# A nanobody against a CDI immunity protein domain

The starting nanobody covered three neighbouring parts of its target, a CDI immunity protein domain-containing protein: an N-terminal loop, a patch of strands and a largely hydrophobic helical face. All structures and binding effects described here were computed, not measured.

Target: MYIEKKLNFRQFIFDASRGLGCVVSEGLEYVLDNDIDDPNEFDNVTFIIGGHESSTLRPQKFVELMQVVSDSYIREYPRDKEFINQSMNMLKKRYQHFNCGE

Starting nanobody: QVQLVESGGGLVQAGGSLRLSCTASGRTPLILSMAWFRQAPGKERDRVSAILWVFGGSWYHDSVKGRFTISRDNAKNTVYLQMNSLKPEDTAVYYCAASNSFTIGGADDYDYWGQGTQVTVSS

Predicted starting complex, target first:
């Protein structure tokens, strides 16, 4: 993982499928449900740039966009197809049930 | 290969506006981050604005915040920089840059570069 300056997509989806966000240098971060002291308070995926909230996505939209990027990634790197598909399946399952009971 | 092509530069009077465009083309690119840099004579390239391509989110250098707006058009694979209230100190060559990773770093962290477009703001 190239965590001090850049975060490649392979590592990004692997961490996200486990509910883990990342800090990419001091200027870019995102927080997912396992980063929060009370994961039940997780409501949206938020990207923070320059210390300010810059983008907020509902979990379902986040998963949708991850699928779009995953398809593009697999097209360029077909040898990673199974790894990406496994991570996508875990991600879908993780956020499908996050708000269960609503 | 990803190819970045800038357009929209030119000569404008102080207080005026320009809109820069950067279009990504070529082989199917995976782009996650894009940024505008500028370089004035005798200075280093400085990041002016940045955007996370798919997931959204924008950043602005303090010297341009409130005057410049970065945006994207996914259908056209194009990023724009709307520059309003231009000042002579905004005079520079403006470069579009992209990365296939998440980054908001310096010039060395971006993988693909356009050739630059000149913006000149007269008094």
């Amino acid at each position: 993982m190239y965590i001090e300056k850049k975060l490649n997509f392979r590592q990004f989806i692997f961490d996200a499928s486990r509910g883990l966000g990342c800090v990419v240098s001091e200027g870019l971060e995102y927080v997912l449900d396992n980063d929060i002291d009370d994961p039940n308070e997780f409501d949206n995926v938020t990207f923070i740039i320059g210390g300010h909230e810059s983008s907020t996505l509902r979990p379902q939209k986040f998963v949708e966009l991850m699928q779009v990027v995953s398809d593009s990634y697999i097209r360029e790197y077909p040898r990673d197809k199974e790894f990406i598909n496994q991570s996508m399946n875990m991600l879908k399952k993780r956020y499908q049930h996050f708000n269960c009971g609503e | 290969q990803v190819q970045l092509v800038e357009s929209g530069g030119g000569l404008v009077q102080a207080g005026g506006s320009l809109r820069l465009s950067c279009t990504a083309s070529g082989r199917t690119p995976l782009i996650l981050s894009m940024a505008w840099f500028r370089q004035a004579p005798g200075k280093e390239r400085d990041r002016v604005s940045a955007i996370l391509w798919v997931f959204g989110g924008s950043w602005y250098h303090d010297s341009v915040k409130g005057r410049f707006t970065i945006s994207r058009d996914n259908a056209k694979n194009t990023v724009y920089l709307q520059m309003n209230s231009l000042k002579p100190e905004d005079t520079a060559v403006y470069y579009c840059a992209a990365s296939n990773s998440f980054t908001i770093g310096g010039a060395d962290d971006y993988d693909y570069w356009g050739q630059g477009t000149q913006v000149t703001v007269s008094s």

Numbering runs sequentially along each chain and follows no antibody scheme. Every edit was made in the binder and compared with the parent sequence, the best design at that point.

## CDR3 and CDR2 along the loops and strands

In trial 1, the T103Q variant's predicted engagement with the target faded. Threonine had hydrogen-bonded to the backbone of target K5, whereas the longer glutamine reached target V24 and the S25 backbone. CDR3 gained backbone bonds, but binder L32 and F55 lost packing on target F9 and F12, perhaps the greater cost. T103 stayed.

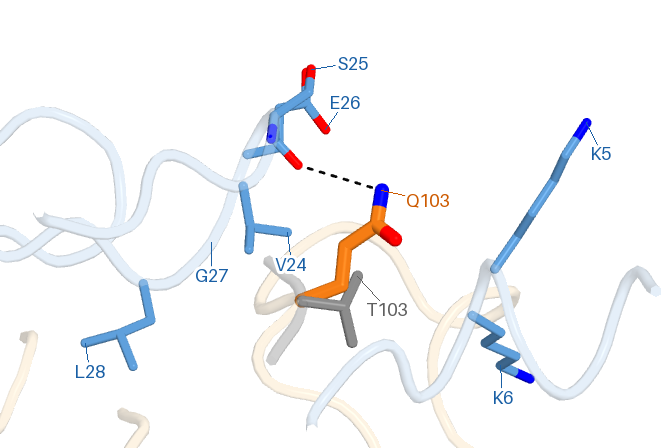
T103Q near target K5, V24 and S25, with the old side chain gray, the new one orange and target residues blue. Here and below, any dashes link polar atoms that lie close in one sampled model; the text goes by what most predictions agree on, which may be fewer bonds.

Trial 2 paired L52V with D109L, which, from what the model said, likely enhanced binding. Leucine 52 had touched target L28, F47 and I49; the smaller valine kept only I49, while binder W53 gained target V68 and V69. Position 109 kept its backbone bond to target K6 and traded packing on K5 for E4, where shedding a negative charge may have helped. Both edits entered the parent sequence.

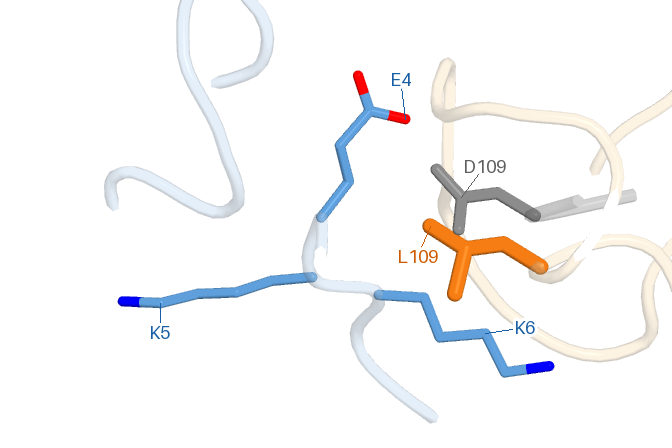
D109L beside target E4, K5 and K6.

For trial 3, our model estimated that N100W greatly diminished binding. Asparagine had hydrogen-bonded to target Y77, and the variant could not be placed reliably. The bulky indole probably did not fit this small polar site, so N100 stayed.

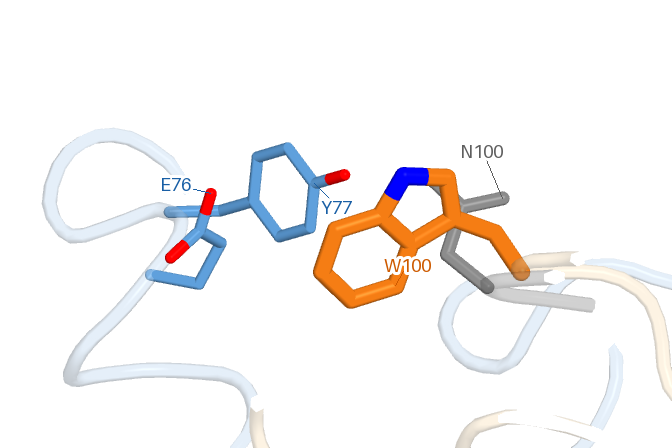
N100W laid onto the earlier pose, near target E76 and Y77.

Trial 4 made the reversion V52L, and the predicted verdict was destabilizing for binding. Leucine regained target L28 and F47, but binder W53 lost target V68 and V69, and binder V54 lost target F47. This isolated a benefit of valine, which apparently let its neighbours settle better despite touching less itself. V52 was kept.

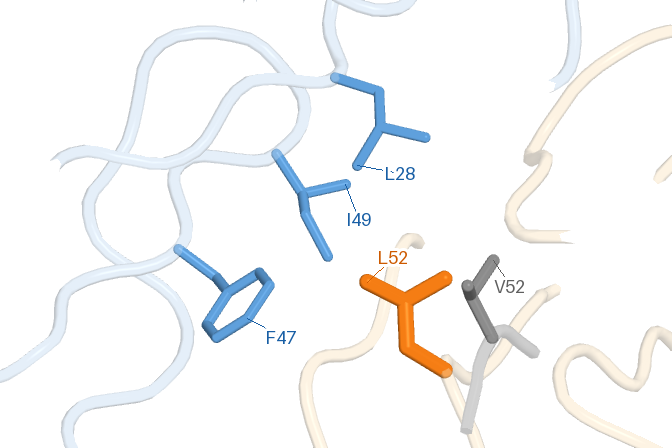
V52L against target L28, F47 and I49.

## CDR1 on the helices, CDR3 at the N-terminal loop

In trial 5, the L30F variant's modelled engagement intensified. Leucine had reached only target Y73, while phenylalanine also lay against F9, V69, S72, E76 and Y77. Its broad, flat ring seemed well suited to this partly aromatic surface. F30 joined the parent sequence.

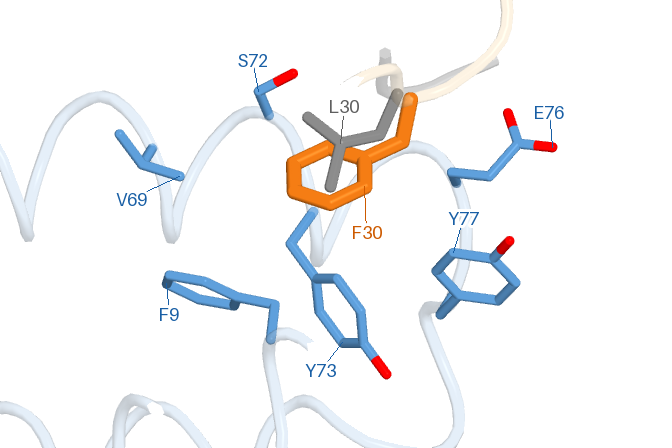
L30F among target F9, V69, S72, Y73, E76 and Y77.

According to the model, S101G in trial 6 likely left binding about the same. Serine had rested on target K6, and glycine only grazed K6, L7 and N8. A new hydrogen bond from binder S99 to target K6 may have compensated. The parent sequence was unchanged.

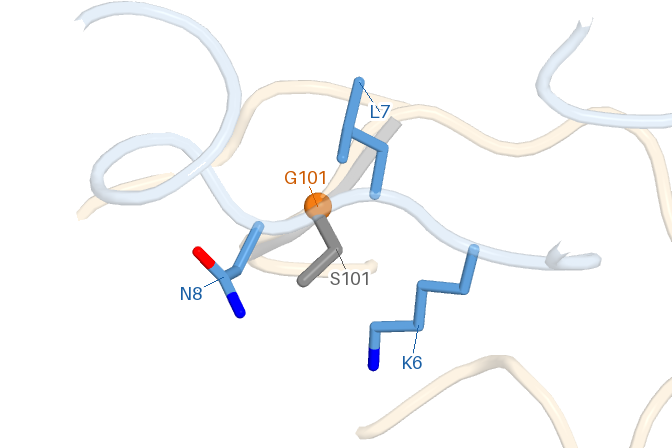
S101G beside target K6, L7 and N8.

Our model estimated that F30L with L32V, trial 7, sharply reduced binding. Both original side chains had touched target F9, with F30 also covering the helical face, and no dependable pose remained. Earlier designs had docked with L30, so shortening L32 probably added to the damage. Neither edit was kept.

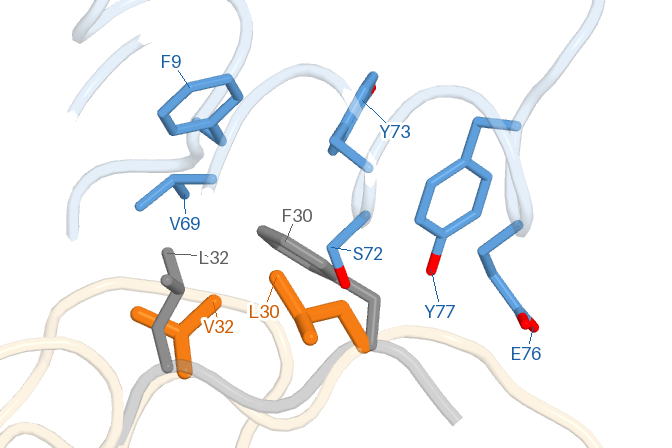
F30L and L32V laid onto the earlier pose, near target F9, V69 and Y73.

Trial 8 was F30K, with a computed verdict of strongly destabilizing. The ring's contacts around target F9, V69 and Y73 gave way to an uncertain placement. A flexible, charged lysine was presumably a poor cover for that surface, even with target E76 nearby. F30 stayed.

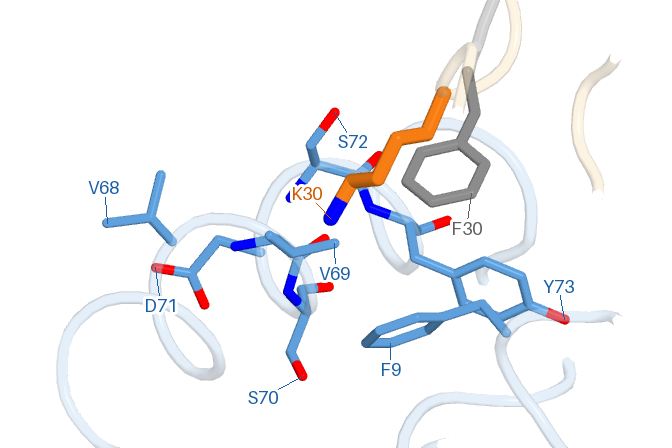
F30K laid onto the earlier pose, near target F9, V69, S72 and Y73.

## The CDR2 loop and its flanking contacts

Trial 9 combined V54D and D111N, and predicted engagement fell steeply. Valine had packed on target F47, L65 and M66, but aspartate scarcely reached L65. Neutral N111 lost the salt bridge to target K6, and the binder shifted. Either a charge in the hydrophobic patch or the missing ion pair could have been responsible. Both edits were dropped.

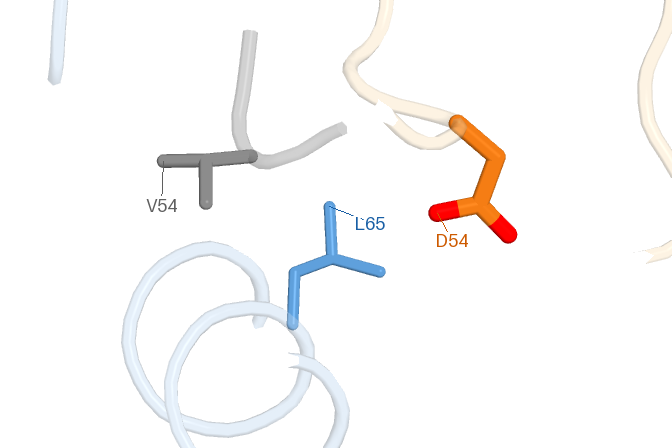
V54D near target L65, with the old binder laid onto the new pose.

In trial 10, the model indicated that F30Y with F55G likely weakened binding severely. Binder F55 had lain across target L28, E29, Y30, F47 and I48. Glycine removed that ring, tyrosine added a hydroxyl at the helical face, and the model found no convincing pose. The effects could not be separated, and neither edit was retained.

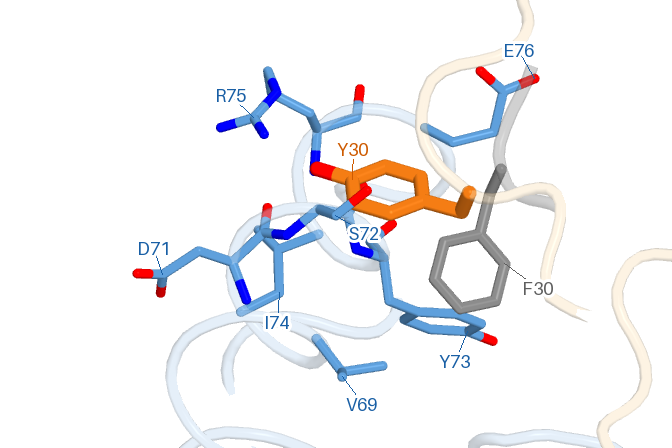
F30Y laid onto the earlier pose, near target V69, S72, Y73 and E76.

Our model estimated that G57R diminished binding in trial 11. Glycine had only brushed target I49 and E53. Arginine packed on target L28 and F47 and hydrogen-bonded to S55 and the T56 backbone. However, the pose moved, pulling binder V52 off target I49 and binder W53 off target V68 and V69. The new contacts apparently did not repay that disruption, and G57 stayed.

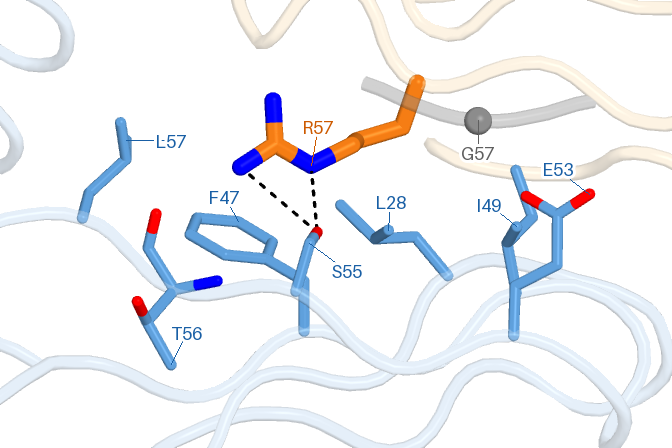
G57R among target L28, F47, S55 and T56.

Trial 12, S99T, drew a predicted verdict of roughly neutral. Serine had made little contact with target K6, while threonine both packed on it and formed a hydrogen bond. The added contacts did not explain the flat outcome, and S99 was kept.

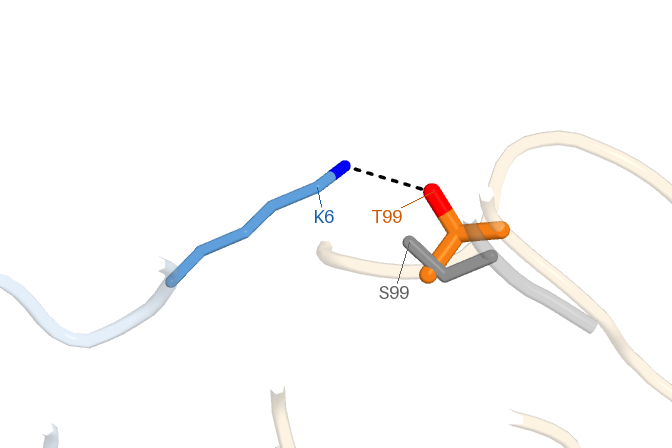
S99T beside target K6.

In trial 13, the S58N variant's modelled engagement held about steady. The backbone hydrogen bond from position 58 to target E53 disappeared, asparagine merely skimmed target I49, and binder V52 lost its packing there. Those contacts seemed dispensable in this variant, but the edit was not carried forward.

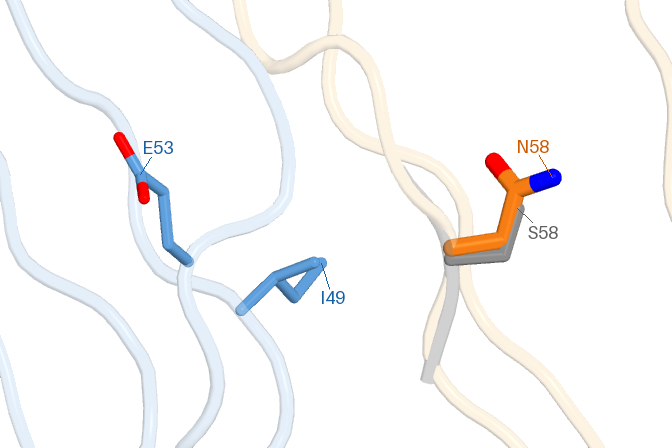
S58N near target I49 and E53.

## CDR3 at target K6, CDR1 at the helical face

From what the model said, S101A with T103L in trial 14 likely cut binding substantially. Both positions touched target K6 before and after, so their own contacts explained little. Farther away, binder V52, W53 and V54 lost target I49, V68 and F47, respectively. Replacing two hydroxyl-bearing residues may have altered CDR3 and unsettled CDR2. Both edits were discarded.

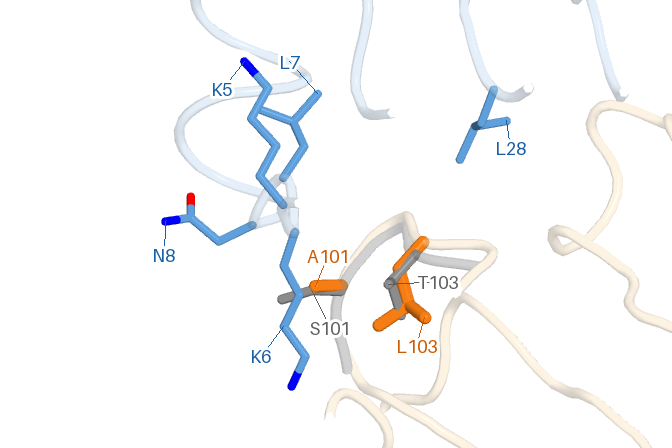
T103L and S101A near target K5, K6, L7, N8 and L28.

For trial 15, our model estimated a large loss of binding from F30Y with G56N. Tyrosine kept target S72, Y73 and E76 but lost F9, V69 and Y77, perhaps because its hydroxyl resisted burial. Position 56 remained marginal near target S55, though losing glycine could have strained CDR2, where W53 and V54 each lost a helix contact. Neither edit was isolated or kept.

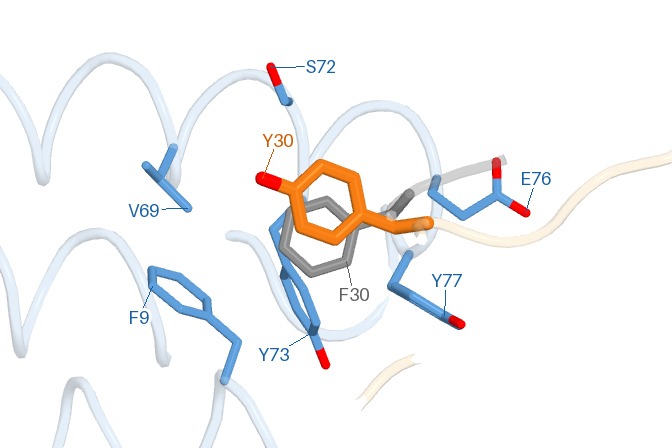
F30Y against target F9, V69, S72, Y73, E76 and Y77.

Trial 16 made D111S, and the computed verdict was strongly destabilizing. Aspartate had formed a salt bridge with target K6, which the short, neutral serine could not supply, and no reliable pose emerged. This single edit suggested that the ion pair mattered and may also have contributed in trial 9. D111 stayed.

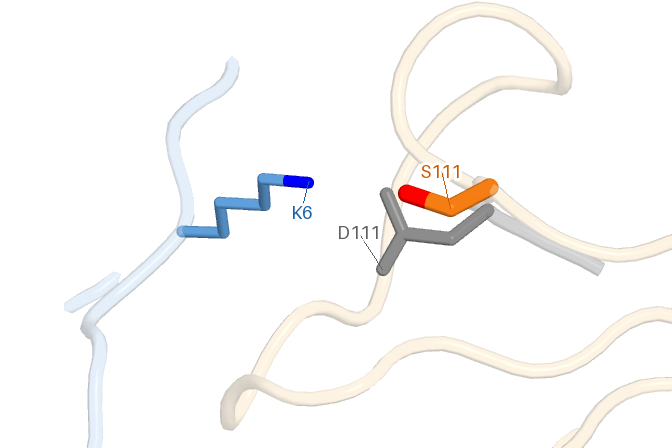
D111S laid onto the earlier pose, beside target K6.

## What the target wants from a binder

The best design carried L30F, L52V and D109L. Its interface was modelled with confidence, and its predicted binding was far better than that of the starting nanobody.

Final sequence: QVQLVESGGGLVQAGGSLRLSCTASGRTPFILSMAWFRQAPGKERDRVSAIVWVFGGSWYHDSVKGRFTISRDNAKNTVYLQMNSLKPEDTAVYYCAASNSFTIGGADLYDYWGQGTQVTVSS

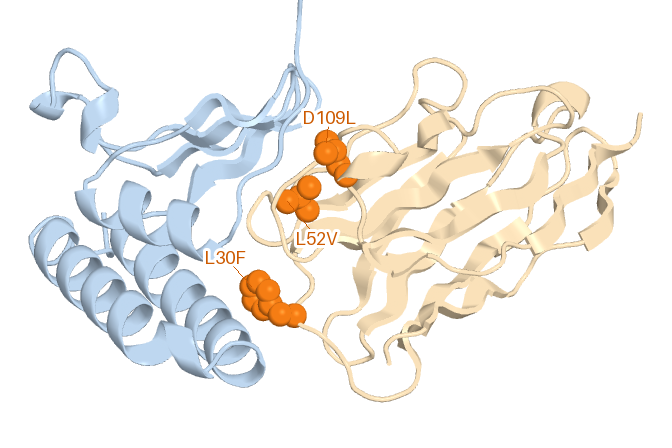
The final complex, with the target pale blue, the binder pale orange and side chains that differ from the start as orange spheres.

On the helical face, the predictions favored phenylalanine at binder position 30, spanning target F9, V69, Y73 and Y77. Binder L32 packed alongside it, and binder R27 paired with target E76. In CDR2 they favored a compact valine at 52, with hydrophobic W53, V54 and F55 covering the target's helix and strands, although those three were never edited alone.

In CDR3 they favored an acidic residue at 111 facing target K6, a small polar N100 facing target Y77, and threonine at 103. Binder F102 and I104 supplied further packing but went untested, and the separate value of L109 was unresolved. Binder positions 58, 99 and 101 tolerated modest single edits.

The predictions argued against lysine at 30, bulk at 57 or 100, and removal of the charge at 111. Variants with tyrosine at 30, aspartate at 54 or glycine at 55 also fared poorly, though only in paired edits. Extra contacts at one residue were not enough when its neighbours lost their hydrophobic packing.